Mutating a helical minibinder against a DivIVA domain-containing protein

The binder covers a mostly helical surface of a DivIVA domain-containing protein from Bacillota, where aromatic and aliphatic side chains lie among charged ones. The binder itself is 85 residues long, with two helices joined by a loop.

Target sequence: MESKFDIKRRGYDKAQVDEYILNLTRNYERSLAAQRDRIESMKAEIAAKEKLLQEYISRKESITNSITQAVEKAKQIEYTAKVRYALEGERLAMFSSKWVRYCESMTNAVDKNLLQNAKNYVESAKKQIEEGLSADLNLGAYLGEAAEIYETEKGRLAAIKKRD

Starting binder: MLKRYLRRTKKLDKIFDKGDELKELIEDYADETKRRGKKSRKAKKLEREINEKGEDLKDDIKDYGKTTKKDIKKDKREIRRLRRR

Modelled complex:
């Protein structure tokens, strides 16, 4: 190790050693202050990134909730539409059954050819509608619920009319 | 979707009302033929009215069926669009 101090008879120059120690202490103090500044800068960066992360999490949760709500609404809308079609099909089936029974009850009072024509008007069209509906929907599973939804929809229709 | 449902429901109500009107014509025809026979002028008039009302009812049921098939397709497309979003 080369000496940075003048050598005197019994050691280094006291004044040079004291100055070297003072400069070394000042250099370490400057290095510590720089490290503190870096730490404070890193703390500020972490806080800023943490704020940005919370904003992204909040946006993602809002988007995810909106998508989930849309899917559940679509399922509810599909179910309601299927029950409405089932109710309409039941109403038409009841009308057709009553019509056929009516025509059969009139066979003694009215000409059979006239009754057969009247009966055919409803049966032909009912058959076409039933084939179209049953091909796209499983309607039998929903008929019990259709009556309950029908009464609910009547209440909604009355509420809509009141708003006008 | 609701709007289309309400429109179809009104069409069904009209169909059922025409069914009741047709029953009234058939009962009038039955009464007239019992009183005066099938060949009376009134019985022949009622027979024409029954056939005309019957054809009108048939056409209305067919129109309801066409409307329903179209509305099912529209509702399916709307539901698919809702699920994609």
């Amino acid at each position: 190790m080369e000496s940075k101090f003048d050598i005197k008879r019994r050691g280094y120059d006291k004044a040079q050693v004291d100055e070297y120690i003072l400069n070394l202490t000042r250099n370490y103090e400057r290095s510590l202050a720089a490290q503190r500044d870096r730490i404070e800068s890193m703390k500020a960066e972490i806080a800023a990134k943490e704020k940005l992360l919370q904003e992204y999490i909040s946006r993602k949760e809002s988007i995810t909730n909106s998508i989930t709500q849309a899917v559940e609404k679509a399922k509810q809308i599909e179910y309601t539409a299927k029950v409405r079609y089932a109710l309409e099909g039941e109403r038409l089936a009841m009308f057709s059954s009553k019509w056929v029974r009516y025509c059969e009850s009139m066979t003694n009072a009215v000409d059979k050819n006239l009754l057969q024509n009247a009966k055919n008007y409803v049966e032909s069209a009912k058959k076409q509608i039933e084939e179209g509906l049953s091909a796209d929907l499983n309607l039998g599973a929903y008929l019990g619920e259709a009556a309950e939804i029908y009464e609910t929809e009547k209440g909604r229709l009355a509420a809509i009319k009141k708003r006008d | 979707m609701l709007k289309r449902y309400l429109r179809r429901t009104k069409k069904l109500d009209k169909i059922f009302d025409k069914g009741d009107e047709l029953k009234e014509l058939i009962e009038d025809y039955a009464d007239e033929t019992k009183r005066r026979g099938k060949k009376s002028r009134k019985a022949k008039k009622l027979e024409r009215e029954i056939n005309e009302k019957g054809e009108d009812l048939k056409d209305d049921i067919k129109d309801y069926g066409k409307t329903t098939k179209k509305d099912i397709k529209k509702d399916k497309r709307e539901i698919r669009r809702l699920r994609r979003r």

All structures and changes in binding described here are computed, and none has been checked by experiment. Each mutant is built on the best design so far, the incumbent, and compared with it. Mutations always refer to the binder.

1. R8K, D13T and K23E alter the first helix. Arg8 contacts target Tyr85 and Glu88, Asp13 pairs with target Arg91, and Lys23 lies against target Trp99 and Tyr102. The mutant is expected to reduce affinity greatly. No reliable complex emerges, so its contacts are unknown, and the loss cannot be assigned to any one mutation.

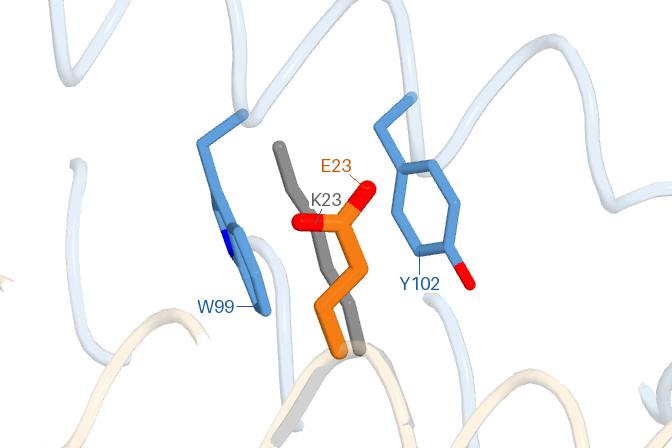
K23E overlaid on the earlier pose beside target Trp99 and Tyr102, with the old side chain gray, the new one orange and target residues blue. Only one of the repeated predictions is pictured each time, with dashes for its possible hydrogen bonds; a bond that most other predictions lack is treated as absent in the text.

2. R8F replaces the arginine paired with target Glu88, E55F changes a residue resting on target Tyr121, and D71E lengthens one hydrogen-bonded to target Tyr85 through a backbone atom. Predicted binding is weaker. Glu71 keeps its bond, but Phe55 only grazes Tyr121 and Phe8 turns to target Arg84. An uncharged ring cannot form the salt bridge to Glu88, which probably contributes.

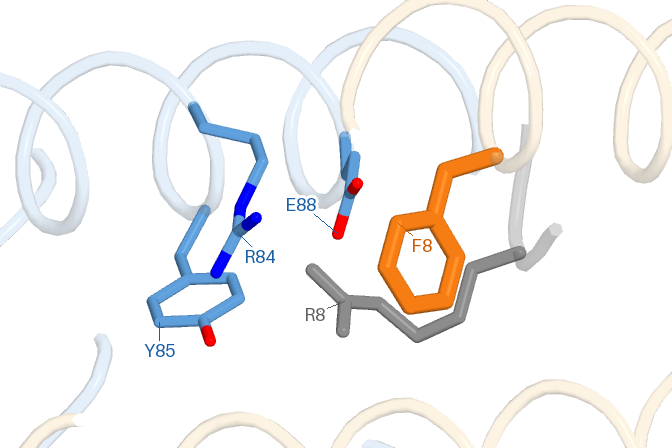
R8F with target Arg84, Tyr85 and Glu88.

3. R8I, I72L and L82M come next. Arg8 and Ile72 both hydrogen-bond to target Tyr85, while Leu82 touches target Ala74. The result is a large predicted loss. Ile8 and Leu72 still lean on Tyr85, but neither bonds to it, and Met82 scarcely reaches Ala74. Arg8 and Tyr64 also give up their polar links to target Glu88, suggesting that nonpolar contact alone serves this patch poorly.

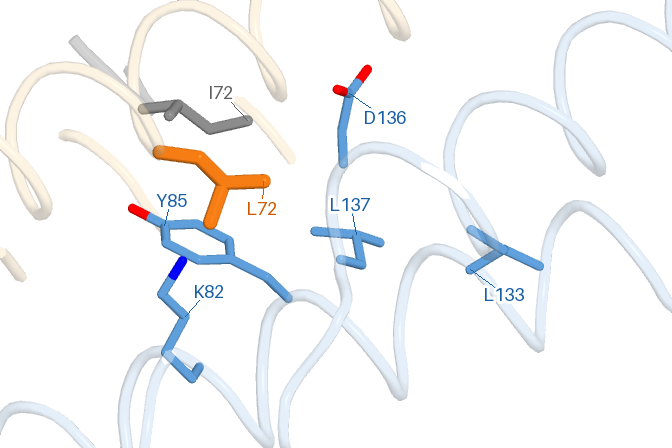
I72L with target Tyr85, Leu133, Asp136 and Leu137.

4. In L6D, D13E and N51S, Leu6 has no lasting partner, Asp13 pairs with target Arg91, and Asn51 brushes target Leu114, Asn117 and Tyr121. Predicted affinity is essentially unchanged, and the incumbent stays. Asp6 and Ser51 remain peripheral. Glu13 loses the salt bridge, so that pairing appears dispensable here.

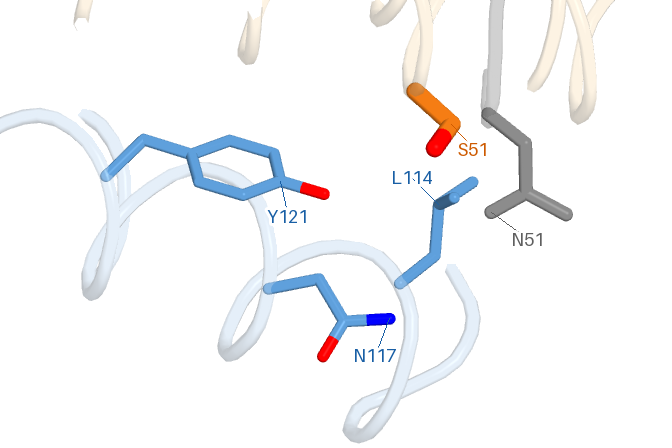
N51S with target Leu114, Asn117 and Tyr121.

5. I61F enlarges a residue touching target Ala125, and R83Q neutralizes the partner of target Glu78. The mutant performs about the same in silico and is not retained. Phe61 additionally reaches target Leu92 and Phe95, but Ile15 leaves Phe95 and Gln83 forms no salt bridge. These changes may offset one another.

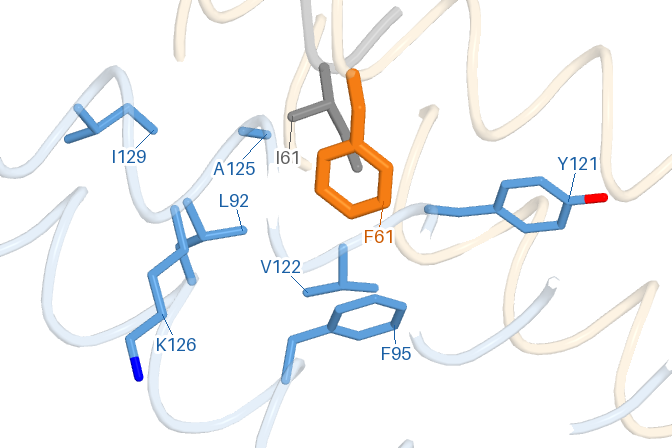
I61F with target Leu92, Phe95, Ala125 and Ile129.

6. T9Q lengthens a residue that just reaches target Arg91, and I72K places a charge where isoleucine meets target Tyr85 and Asp136. The pair is expected to enhance affinity, and this mutant becomes the incumbent. Gln9 hydrogen-bonds to target Glu88 and Arg91. Lys72 preserves the Tyr85 contacts and forms a salt bridge with Asp136. Both plausibly help by supplying polar partners to charged groups, although their contributions are not separated.

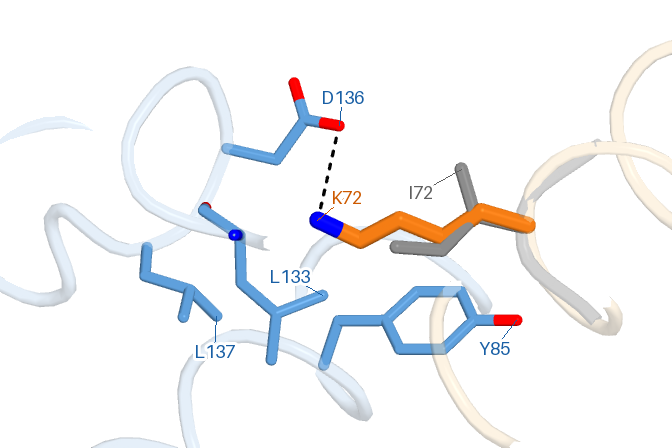
I72K, with the old binder overlaid on the new pose, near target Tyr85, Leu133, Asp136 and Leu137.

7. G19S adds a side chain where glycine skims target Phe95 and Trp99, while K23N shortens the residue spanning target Trp99 and Tyr102. Predicted binding is much weaker. Ser19 touches Phe95 and Trp99, but Asn23 retains only packing against Tyr102, and Ile26 leaves Trp99. Asparagine may be too short to cover this aromatic patch, or serine may crowd it.

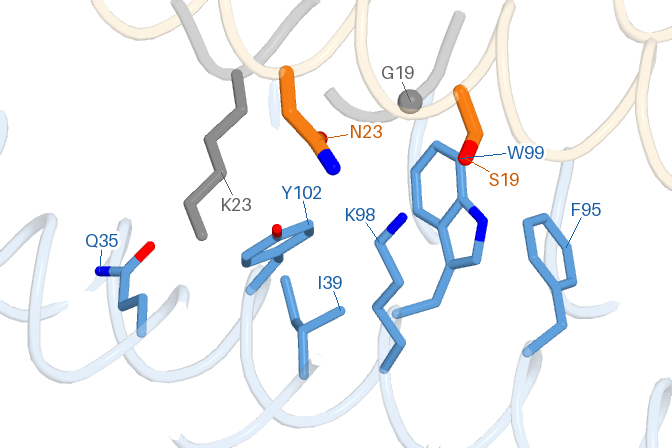
K23N and G19S with target Phe95, Lys98, Trp99 and Tyr102.

8. K23R, E27D and I61P change the lysine on target Trp99 and Tyr102, the glutamate hydrogen-bonded to Tyr102, and the isoleucine on target Ala125. This mutant outperforms the incumbent in silico, and all three mutations are carried forward. Arg23 keeps both aromatic contacts despite approaching the like charge of target Lys98. Asp27 adds packing and a backbone hydrogen bond with Tyr102. Pro61 touches Ala125 and target Gln128, while Leu12 and Ile15 gain target Ile129. Proline usually strains a helix, but here the combination may allow a closer fit.

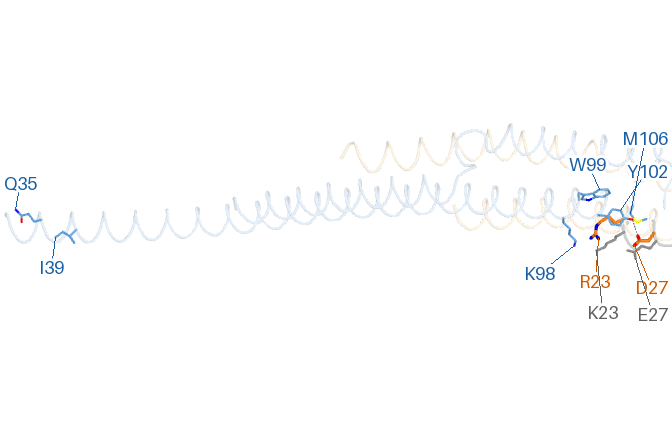
K23R and E27D with target Lys98, Trp99, Tyr102 and Met106.

9. Y5W, K38H and P61M replace a tyrosine on target Arg84 and Glu88, a loop lysine paired with target Asp111, and the proline on target Ala125 and Gln128. A predicted loss follows. Trp5 keeps only Arg84, and His38 finds no stable partner. Met61 spreads across target Val122, Ala125, Lys126 and Ile129, but Leu12 and Ile15 leave Ile129. Its broader reach apparently fails to make up for contacts lost elsewhere.

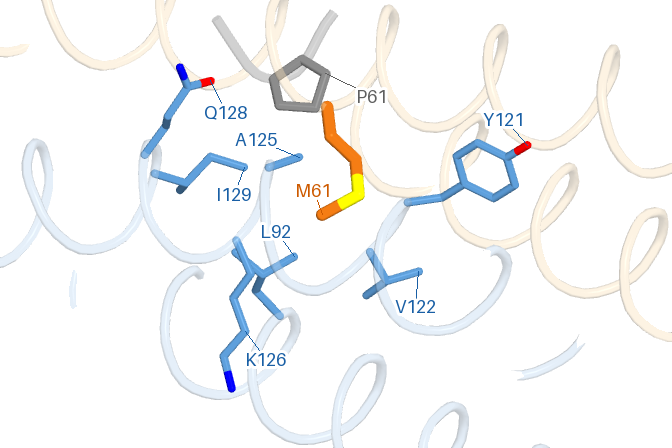
P61M with target Val122, Ala125, Lys126, Gln128 and Ile129.

10. F16D, D75S and R83K affect the ring against target Arg91, Leu92 and Phe95, a hydrogen bond to target Tyr85, and a salt bridge to target Glu78, respectively. The mutant underperforms in silico. Lys83 keeps its bridge, Ser75 disengages, and Asp16 pairs with Arg91 alone. The new ion pair is probably a poor exchange for covering Leu92 and Phe95.

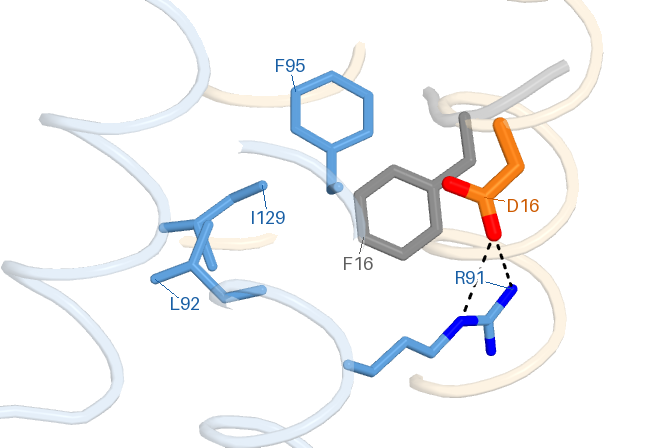
F16D with target Arg91, Leu92, Phe95 and Ile129.

11. Y5M and F16L substitute aliphatic chains for the ring on target Arg84 and Glu88 and the ring on target Arg91, Leu92 and Phe95. D71R reverses a charge at the fringe of target Tyr85. Affinity is expected to fall sharply. Met5 touches target Ala81 and Arg84, Leu16 misses Leu92, and Arg71 stays marginal. Arg8 and Gln9 also lose contacts with Glu88, so the original rings may help seat the first helix.

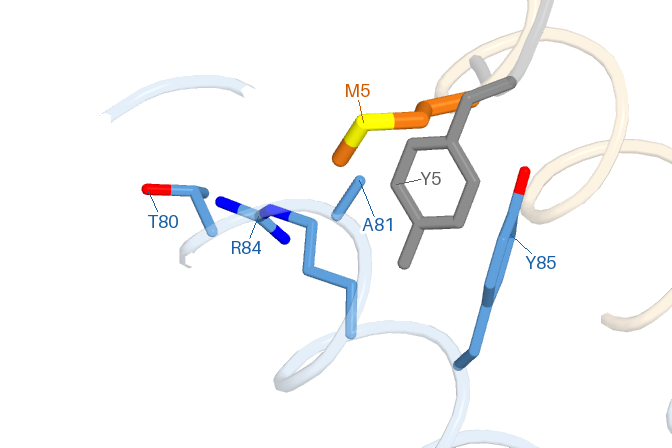
Y5M, with the old binder overlaid on the new pose, near target Ala81, Arg84 and Tyr85.

12. D20P replaces the partner of target Lys98, and K58M changes a residue lying on target Tyr121. The predicted loss is large. Met58 keeps Tyr121 and adds target Ser124, but Pro20 has no steady partner. The binder shifts, and Tyr5 and Arg8 no longer pack against target Glu88. Proline may distort the first helix as well as removing the salt bridge.

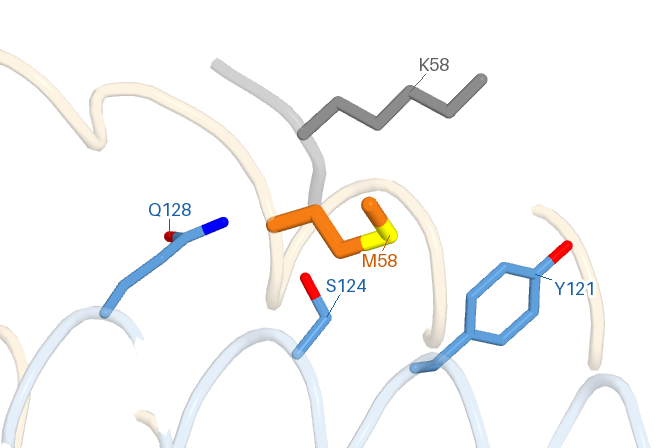
K58M, with the old binder overlaid on the new pose, near target Tyr121, Ser124 and Gln128.

13. L2Q changes a residue glancing off target Arg84, and R8K revisits the arginine against target Tyr85 and Glu88. The mutant is expected to reduce affinity. Gln2 makes no lasting contact. Lys8 keeps the Glu88 salt bridge but loses packing on both partners, suggesting that arginine's broad, flat end matters along with its charge.

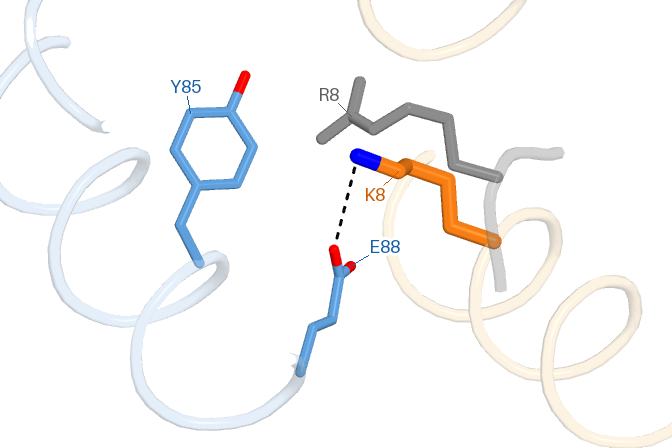
R8K with target Tyr85 and Glu88.

14. G54A adds a methyl group near target Tyr121, and Y64F removes a hydroxyl bonded to target Glu88. K72L replaces the lysine that bonds to target Tyr85, Asp136 and the backbone of Gly132 and Leu133. Binding is predicted to be far weaker. Ala54 meets Tyr121, Phe64 keeps target Ile129, and Leu72 retains the Tyr85 contacts. However, the bonds made by the hydroxyl and ammonium groups disappear, which is the likely cost.

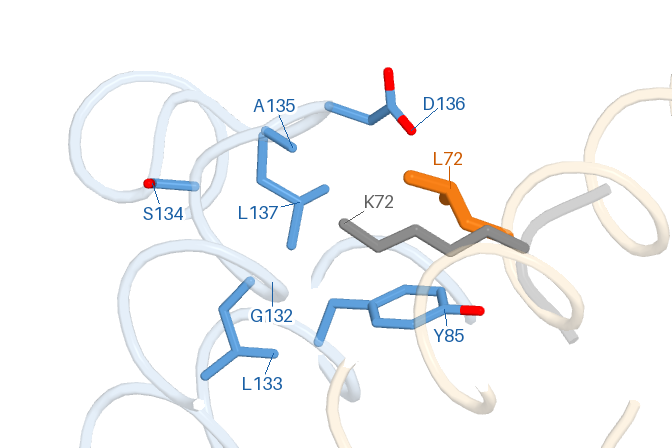
K72L with target Tyr85, Gly132, Leu133, Asp136 and Leu137.

15. R23L shortens the residue on target Lys98, Trp99 and Tyr102, while L57W enlarges one on target Ala125. This mutant underperforms the incumbent in silico. Leu23 still touches both rings but loses the backbone hydrogen bond to Tyr102. Trp57 reaches widely, from target Phe95 and Trp99 to Tyr121, Val122 and Ala125. The binder moves, perhaps wedged aside by the tryptophan, and Tyr5, Arg8 and Gln9 lose their packing on target Glu88.

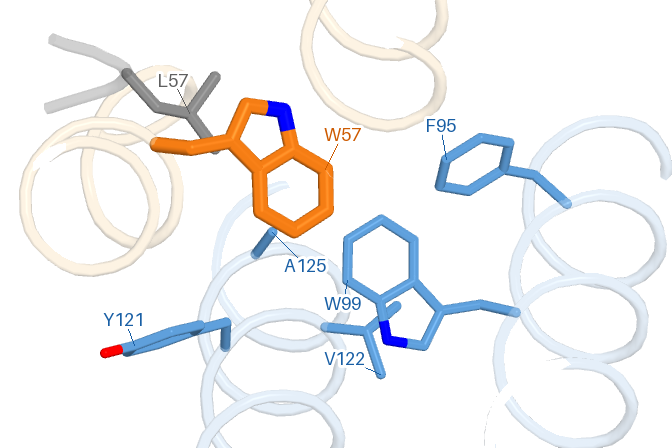
L57W, with the old binder overlaid on the new pose, near target Phe95, Trp99, Tyr121, Val122 and Ala125.

The best design overall is mutant 8, which carries T9Q, K23R, E27D, I61P and I72K. Its predicted binding is far stronger than that of the starting binder, and its interface is modelled with confidence.

Final binder: MLKRYLRRQKKLDKIFDKGDELRELIDDYADETKRRGKKSRKAKKLEREINEKGEDLKDDPKDYGKTTKKDKKKDKREIRRLRRR

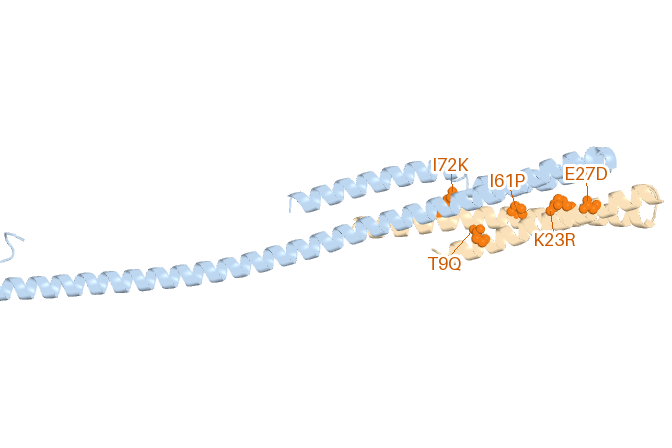
The final complex, with the target pale blue, the binder pale orange and side chains that differ from the start as orange spheres.

Because the mutations came in groups, the preferences at individual positions are inferences. The predictions favor surrounding target Tyr85, Glu88 and Arg91 with side chains that combine packing and polar bonding: the binder's Tyr5, Arg8, Gln9 and Tyr64. They favor lysine at binder position 72 for target Asp136 and the nearby backbone, and phenylalanine at 16 over target Leu92 and Phe95. Target Trp99 and Tyr102 appear to suit a long, basic residue at 23, with aspartate at 27 bonding to Tyr102. Binder Leu12 and Ile15 supply nonpolar cover for target Ile129, and the compact Pro61 fits against target Ala125.

The predictions disfavor replacing the binder's Arg8, shortening residue 23, putting leucine at 72, or removing the ring at 16. They also caution against proline at 20 and tryptophan at 57, each of which accompanies a shifted pose and loosened packing around target Glu88.